# Minibinder mutations against TNF receptor-associated factor 5

The target is TNF receptor-associated factor 5 from Mizuhopecten yessoensis.

Target sequence: MCVQIYFNGNGSGKGFHLSIFFALVRSEIDDILTWPFSRKVKLMILDQTGGGCHHVDECIPNSRSKNFEKPQEHMNIPVGFERFMTHLKLETPQYVKENTLCLMVDAEYM

Starting binder: MSNYRYYVFVKYPKDDSEASIYLNSDGSARVYYPARKAKVTIKAADTLEEALEIKPETLELLKKL

Predicted starting complex, target first:
Amino acid sequence: MCVQIYFNGNGSGKGFHLSIFFALVRSEIDDILTWPFSRKVKLMILDQTGGGCHHVDECIPNSRSKNFEKPQEHMNIPVGFERFMTHLKLETPQYVKENTLCLMVDAEYM
Amino acid sequence: MSNYRYYVFVKYPKDDSEASIYLNSDGSARVYYPARKAKVTIKAADTLEEALEIKPETLELLKKL
């Protein structure tokens, strides 16, 4: 899996949001996996203060979408959130410390 | 399920507009900043506790960007 982060946003989020997308990457084990990809993908920017107020959203795969089919090229077309998190929320000590953020990616069975 | 949950610290760049993070099955992440043509391989953790334990090491690697 490849996660793409646009720190200054992409599409409708440009200039005001962090945008985040993910794509399935072709793998040597693709032929033994179950397709289409059906796992819920949770994307999170962690609250680094210990307060537990993480910024989270999730993508539920659409079985009709080519984004979740077995990759035929190096990588599928990315899917995600143009307006994942506003800069106003993100650019605080709660989420950005020491010029870093923490991304969590979880693909759980539904 | 360790291969399906990743905690990754990444640099929040002031001058880069994007990053690509390739999550590997061996618990590593390859982070690429195309504007700088810079890449780094860092540890990804499958728990928050582990991520916090390795954070100082990860920050040292990210300073090279």

All structures and effects on binding described here are computed predictions, not measurements.

## Round 1

With glutamine in place of Tyr4, asparagine in place of Val10 and phenylalanine in place of Tyr12, the binder ranks far worse than the starting design, which remains the incumbent. Tyr12 lies against the target's Phe7, Leu90 and Val96 and hydrogen-bonds to its Glu91, whereas Phe12 finds no stable partner. Polar Asn10 loses the backbone pairing and packing with target Leu101, and Gln4 shifts toward target Met104 and Asp106.

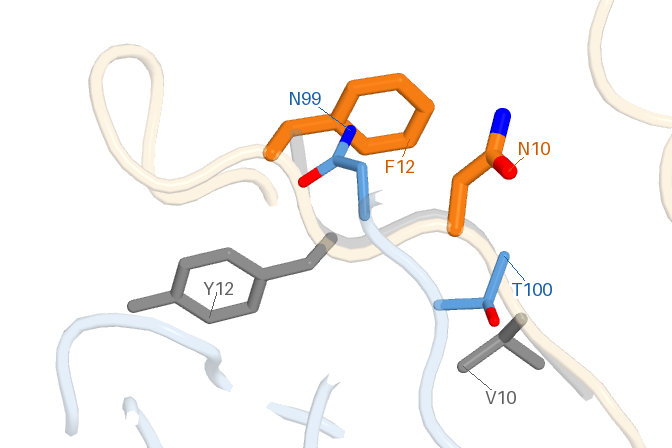
Phenylalanine in place of Tyr12 and asparagine in place of Val10 near target Asn99 and Thr100, with the old binder overlaid on the new pose (old side chains gray, new orange, target residues blue). These views use one predicted model apiece and draw its polar contacts as dashes; the text follows the consensus of the predictions, so the two can differ.

## Round 2

Valine in place of Ser17, leucine in place of Ile21 and tyrosine in place of Leu23 rank far worse. The original residues, in and just before the binder's second strand, pair with the backbone of target Phe7, Val3 and Met1, respectively. The variant cannot be placed reliably, so contacts cannot explain the result.

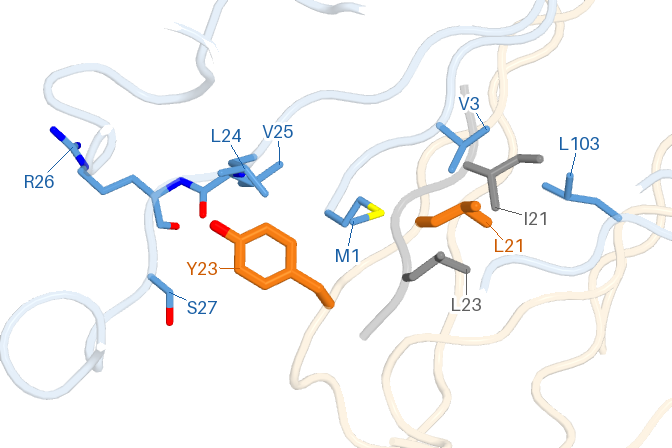
Leucine in place of Ile21 and tyrosine in place of Leu23, overlaid on the earlier pose near target Met1, Val3 and Leu103.

## Round 3

A variant with valine in place of Arg5 and alanine in place of Leu23 ranks worse. Uncharged Val5 still touches target Asp106 but cannot form arginine's salt bridge. Small Ala23 loses both the packing against target Val105 and the backbone bond to target Met1.

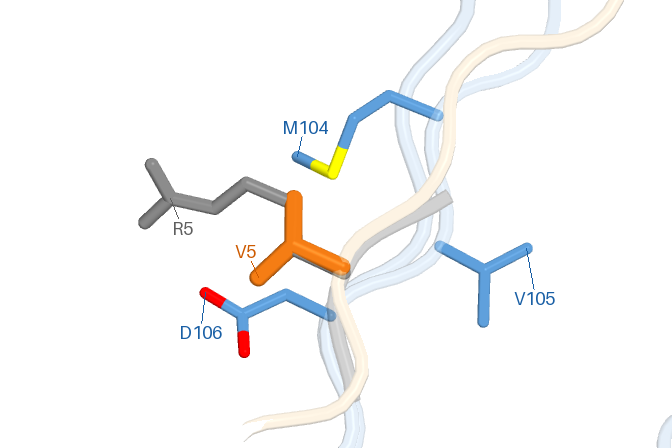
Valine in place of Arg5, beside target Met104, Val105 and Asp106.

## Round 4

Isoleucine in place of Val8 and tryptophan in place of Ile21 rank far worse. Both strand positions keep their backbone bonds, and Ile8 adds contact with target Leu103, while binder Lys55 loses target Gln48 and Glu98. The added bulk may strain the fit, although the contacts show no clear cause.

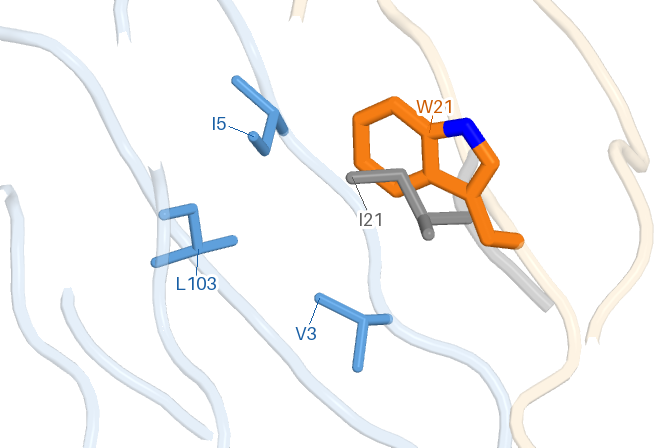
Tryptophan in place of Ile21, with target Val3, Ile5 and Leu103.

## Round 5

Given methionine in place of Phe9, glutamine in place of Tyr12 and valine in place of Leu23, the design ranks far worse. Gln12 keeps its backbone bond but no longer reaches target Leu90, Glu91 or Val96, and the shorter Val23 loses target Val105. These losses plausibly outweigh the new contact between Met9 and target Thr100.

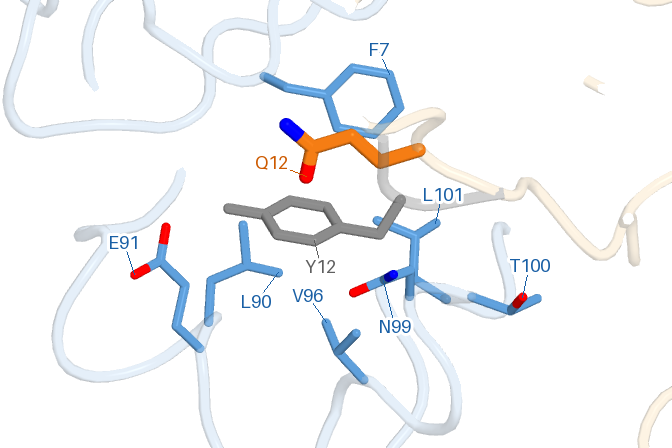
Glutamine in place of Tyr12, near target Phe7, Leu90, Glu91 and Val96.

## Round 6

Tryptophan in place of Phe9, together with glutamate in place of Leu65, ranks worse. The larger ring on the first strand extends from target Cys102 to Gln48, Thr100 and Leu101, while binder Lys55 loses its salt bridge to target Glu98. Position 65 makes no lasting target contact in either form, and the cause of the decline is unclear.

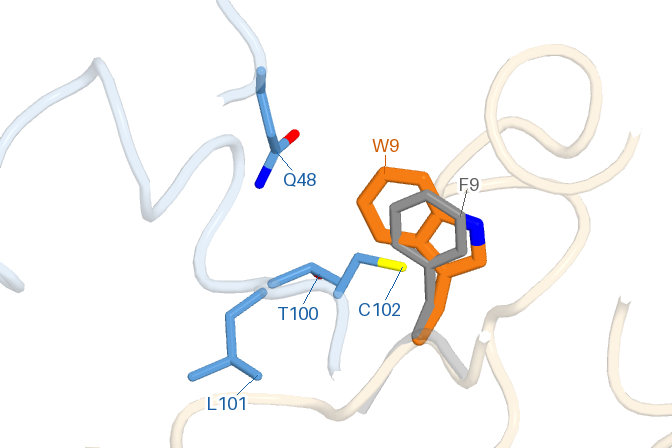
Tryptophan in place of Phe9, against target Gln48, Thr100, Leu101 and Cys102.

## Round 7

Proline in place of Tyr6, isoleucine in place of Glu18 and tyrosine in place of Leu52 rank better, and this design becomes the incumbent. Pro6 keeps the backbone bond to target Val105, adds packing against target Met104 and may stiffen the loop before the first strand. Ile18 offers target Tyr6 a nonpolar neighbor instead of an acid, and Tyr52 reaches from the helix to target Leu46. All three are plausible contributors, but their effects cannot be separated.

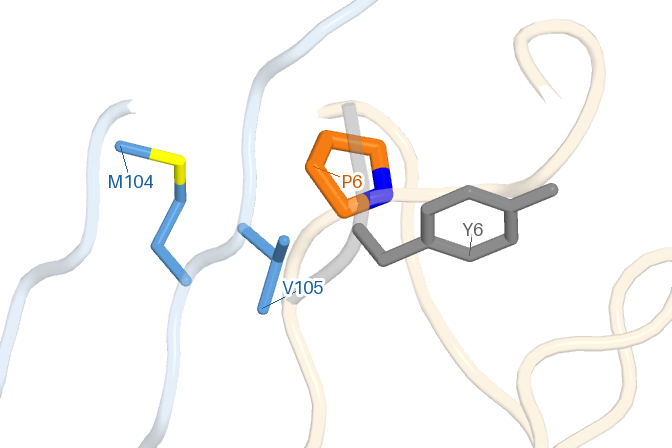
Proline in place of Tyr6, beside target Met104 and Val105.

## Round 8

With leucine in place of Phe9 and histidine in place of Tyr22, the binder ranks worse than the new incumbent. Leu9 holds target Cys102 and adds Thr100. The smaller, more polar His22 keeps target Cys2 but loses Val25, suggesting that this surface suits a larger ring.

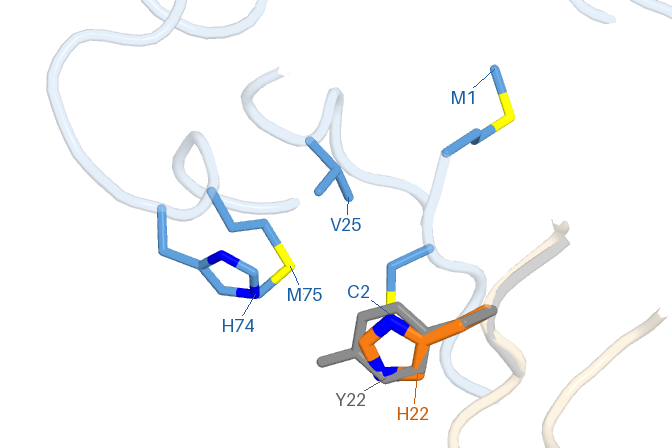
Histidine in place of Tyr22, near target Cys2 and Val25.

## Round 9

Arginine in place of Asn3 and tryptophan in place of Phe9 rank better, and both pass into the incumbent. Position 3 has no persistent target contact before or after. Trp9 again covers target Gln48, Thr100, Leu101 and Cys102, and binder Lys55 again loses its salt bridge. The wider coverage may help, but round 6 has the same contacts at this position and the opposite outcome, so the accompanying mutations or the background probably matter.

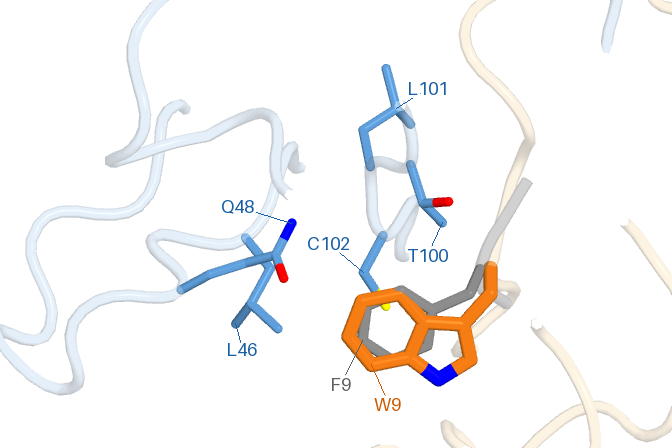
Tryptophan in place of Phe9, among target Leu46, Gln48, Thr100, Leu101 and Cys102.

## Round 10

The combination of asparagine in place of Tyr4, tryptophan in place of Pro6 and valine in place of Trp9 ranks worse. Asn4 bonds to the backbone of target Ala107 but no longer Val105, and Trp6 trades packing on target Met104 for Val105. Val9 retains only target Thr100, apparently too small to cover the surrounding surface.

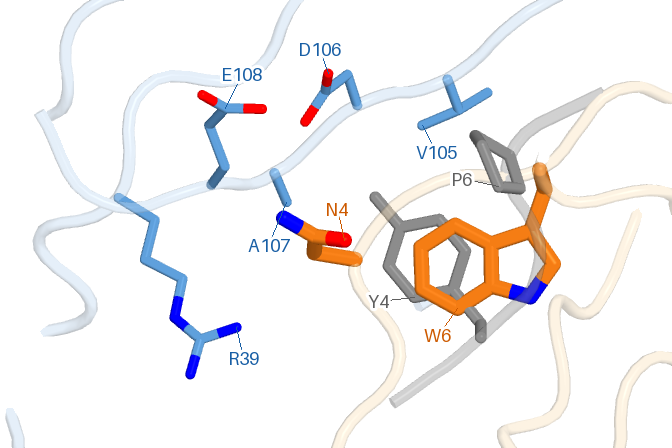
Asparagine in place of Tyr4 and tryptophan in place of Pro6 near target Val105 and Ala107, with the old binder overlaid on the new pose.

## Round 11

Methionine in place of Tyr4, valine in place of Ser17 and phenylalanine in place of Ile21 rank far worse. Met4 lacks a hydroxyl and loses tyrosine's hydrogen bonds to the backbone of target Val105 and Ala107. Val17 and Phe21 stay paired with the target, and Phe21 adds packing on its Val3, so an aromatic ring here is evidently no guarantee of improvement.

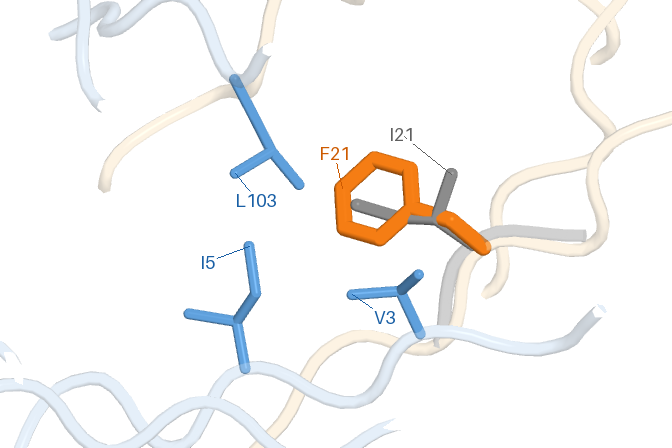
Phenylalanine in place of Ile21, with target Val3, Ile5 and Leu103.

## Round 12

Alanine in place of Val10, histidine in place of Pro13 and valine in place of Ala19 leave the ranking about level, and the incumbent stays. Ala10 keeps its backbone bond but gives up packing on target Phe7 and Leu101, while Val19 gains target Ile5. His13 touches target Phe7 as proline does. Volume lost on one strand may be made up on the other.

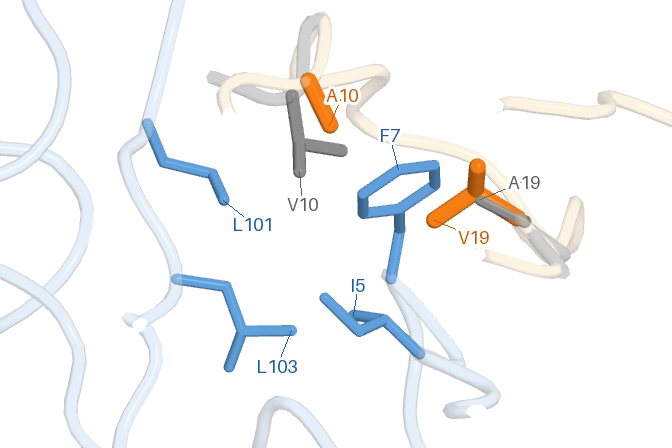
Alanine in place of Val10 and valine in place of Ala19, near target Ile5, Phe7 and Leu101.

## Round 13

A design carrying methionine in place of Lys14 and phenylalanine in place of Leu62 ranks about the same and is not retained. Met14 gives the loop a new nonpolar contact with target Phe7, to no evident benefit. Phe62, like the leucine, only grazes target Thr100 from the helix.

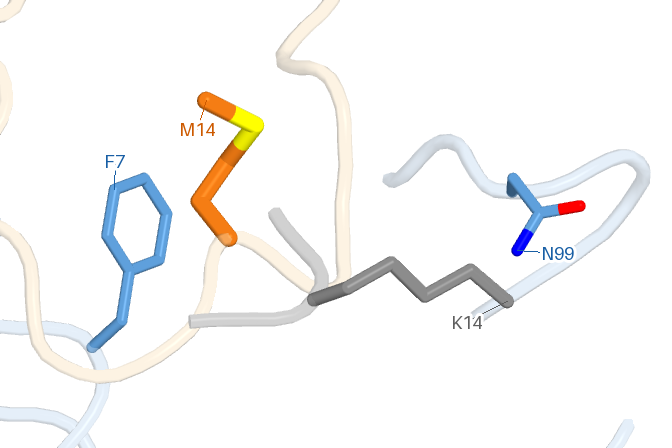
Methionine in place of Lys14, near target Phe7 and Asn99.

## Round 14

Aspartate in place of Val8 and valine in place of Ile21 rank far worse, and no dependable binding arrangement emerges. In the incumbent, these positions pair with target Leu103 and Val3. A charge beside such nonpolar strands is probably costly, though no contacts are available to confirm this.

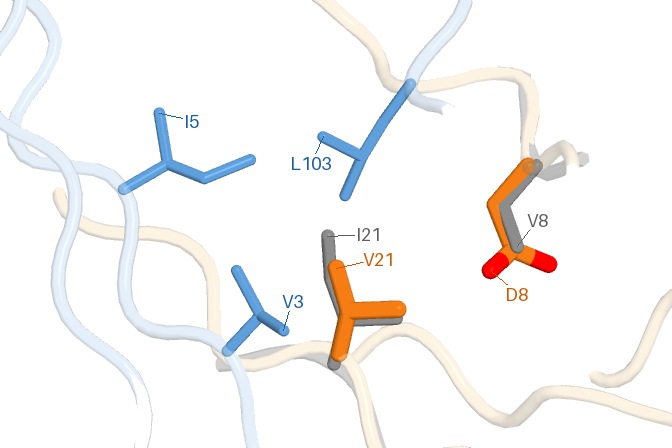
Valine in place of Ile21 and aspartate in place of Val8, with target Val3, Ile5 and Leu103.

## Round 15

With lysine in place of Tyr12, glycine in place of Lys14 and valine in place of Ile21, the design ranks worse. Lys12 forms a salt bridge with target Glu91 but loses the ring's contacts with target Leu90 and Val96. Position 14 remains without a stable partner. Val21 loses target Ile5 yet stays paired, hinting that Asp8 is the more disruptive mutation in round 14.

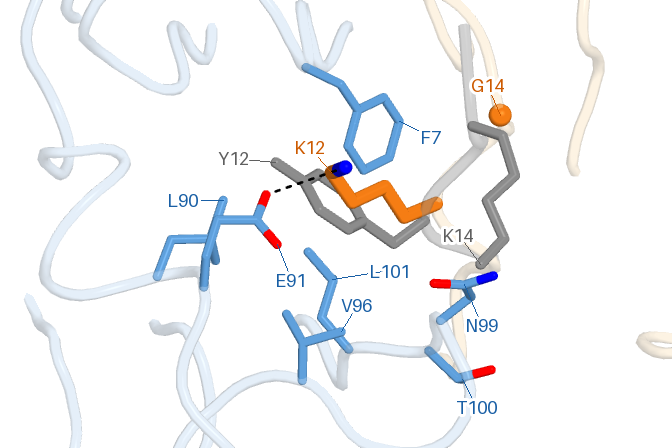
Lysine in place of Tyr12 and glycine in place of Lys14, near target Phe7, Glu91 and Asn99.

## Round 16

Phenylalanine in place of Tyr12 and threonine in place of Leu48 rank far worse. Phe12 preserves most of the ring's packing but has no hydroxyl for target Glu91. On the helix, the smaller, polar Thr48 only brushes target Leu46, which leucine packs against. Either loss could account for the drop.

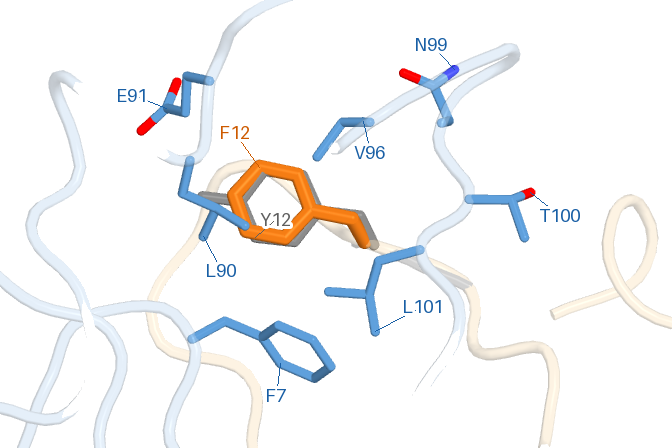
Phenylalanine in place of Tyr12, among target Phe7, Leu90, Glu91 and Val96.

## Round 17

Valine in place of Met1 and glutamate in place of Leu23 rank far worse. The binder's first residue is marginal to the interface either way. Glu23 loses the backbone bond to target Met1 and the packing on target Val105, making this acid at a nonpolar site the likelier cause.

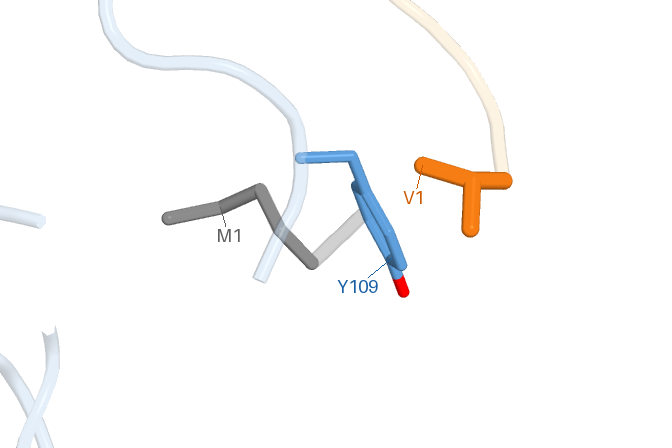
Valine in place of Met1 near target Tyr109, with the old binder overlaid on the new pose.

## Round 18

Leucine in place of Met1, proline in place of Asp16 and alanine in place of Lys55 rank about the same, leaving the incumbent unchanged. Leu1 stays peripheral. Pro16 gives up contact with target Asn8 and a salt bridge to target Lys14, while Ala55 loses the hydrogen bond to target Gln48. These polar contacts therefore appear dispensable.

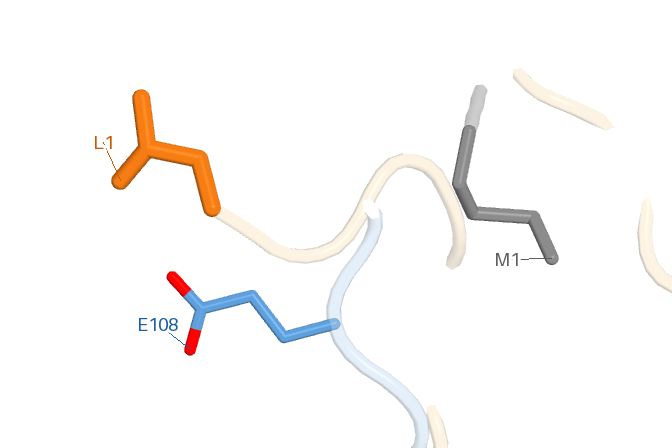
Leucine in place of Met1 near target Glu108, with the old binder overlaid on the new pose.

## Final design

The best design is that of round 9, carrying Arg3, Pro6, Trp9, Ile18 and Tyr52. It ranks far better than the start, and its interface is predicted with confidence.

Final sequence: MSRYRPYVWVKYPKDDSIASIYLNSDGSARVYYPARKAKVTIKAADTLEEAYEIKPETLELLKKL

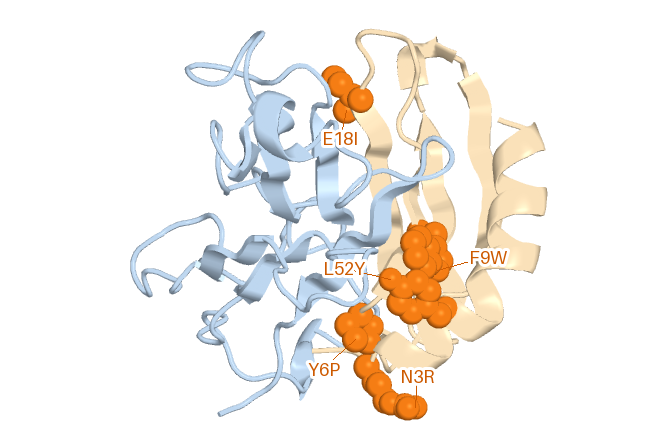
The final complex, with the target pale blue, the binder pale orange and side chains that differ from the start as orange spheres.

## What the predictions favor

The predictions favor backbone pairing along two target segments: binder positions 6, 8, 10 and 12 with target Asn99 to Val105, and positions 17, 19, 21 and 23 with target Met1 to Phe7. Binder Tyr12 appears to need both its ring, for target Phe7, Leu90 and Val96, and its hydroxyl, for target Glu91. Medium-sized aliphatic side chains suit Val8, Ile21 and Leu23. Every variant altering positions 8, 12, 21 or 23 ranks worse, though always alongside other mutations.

Around this core, the preferred binder has Tyr4 bonding to the target backbone, Pro6 on target Met104, Trp9 over target Thr100 to Cys102, Ile18 on target Tyr6, Tyr22 on target Val25, and Leu48 and Tyr52 on target Leu46. Binder positions 13, 14, 16 and 55 seem more tolerant. The models argue against acids at positions 8 and 23, aromatic bulk at 21, and trading nonpolar coverage for polar contacts.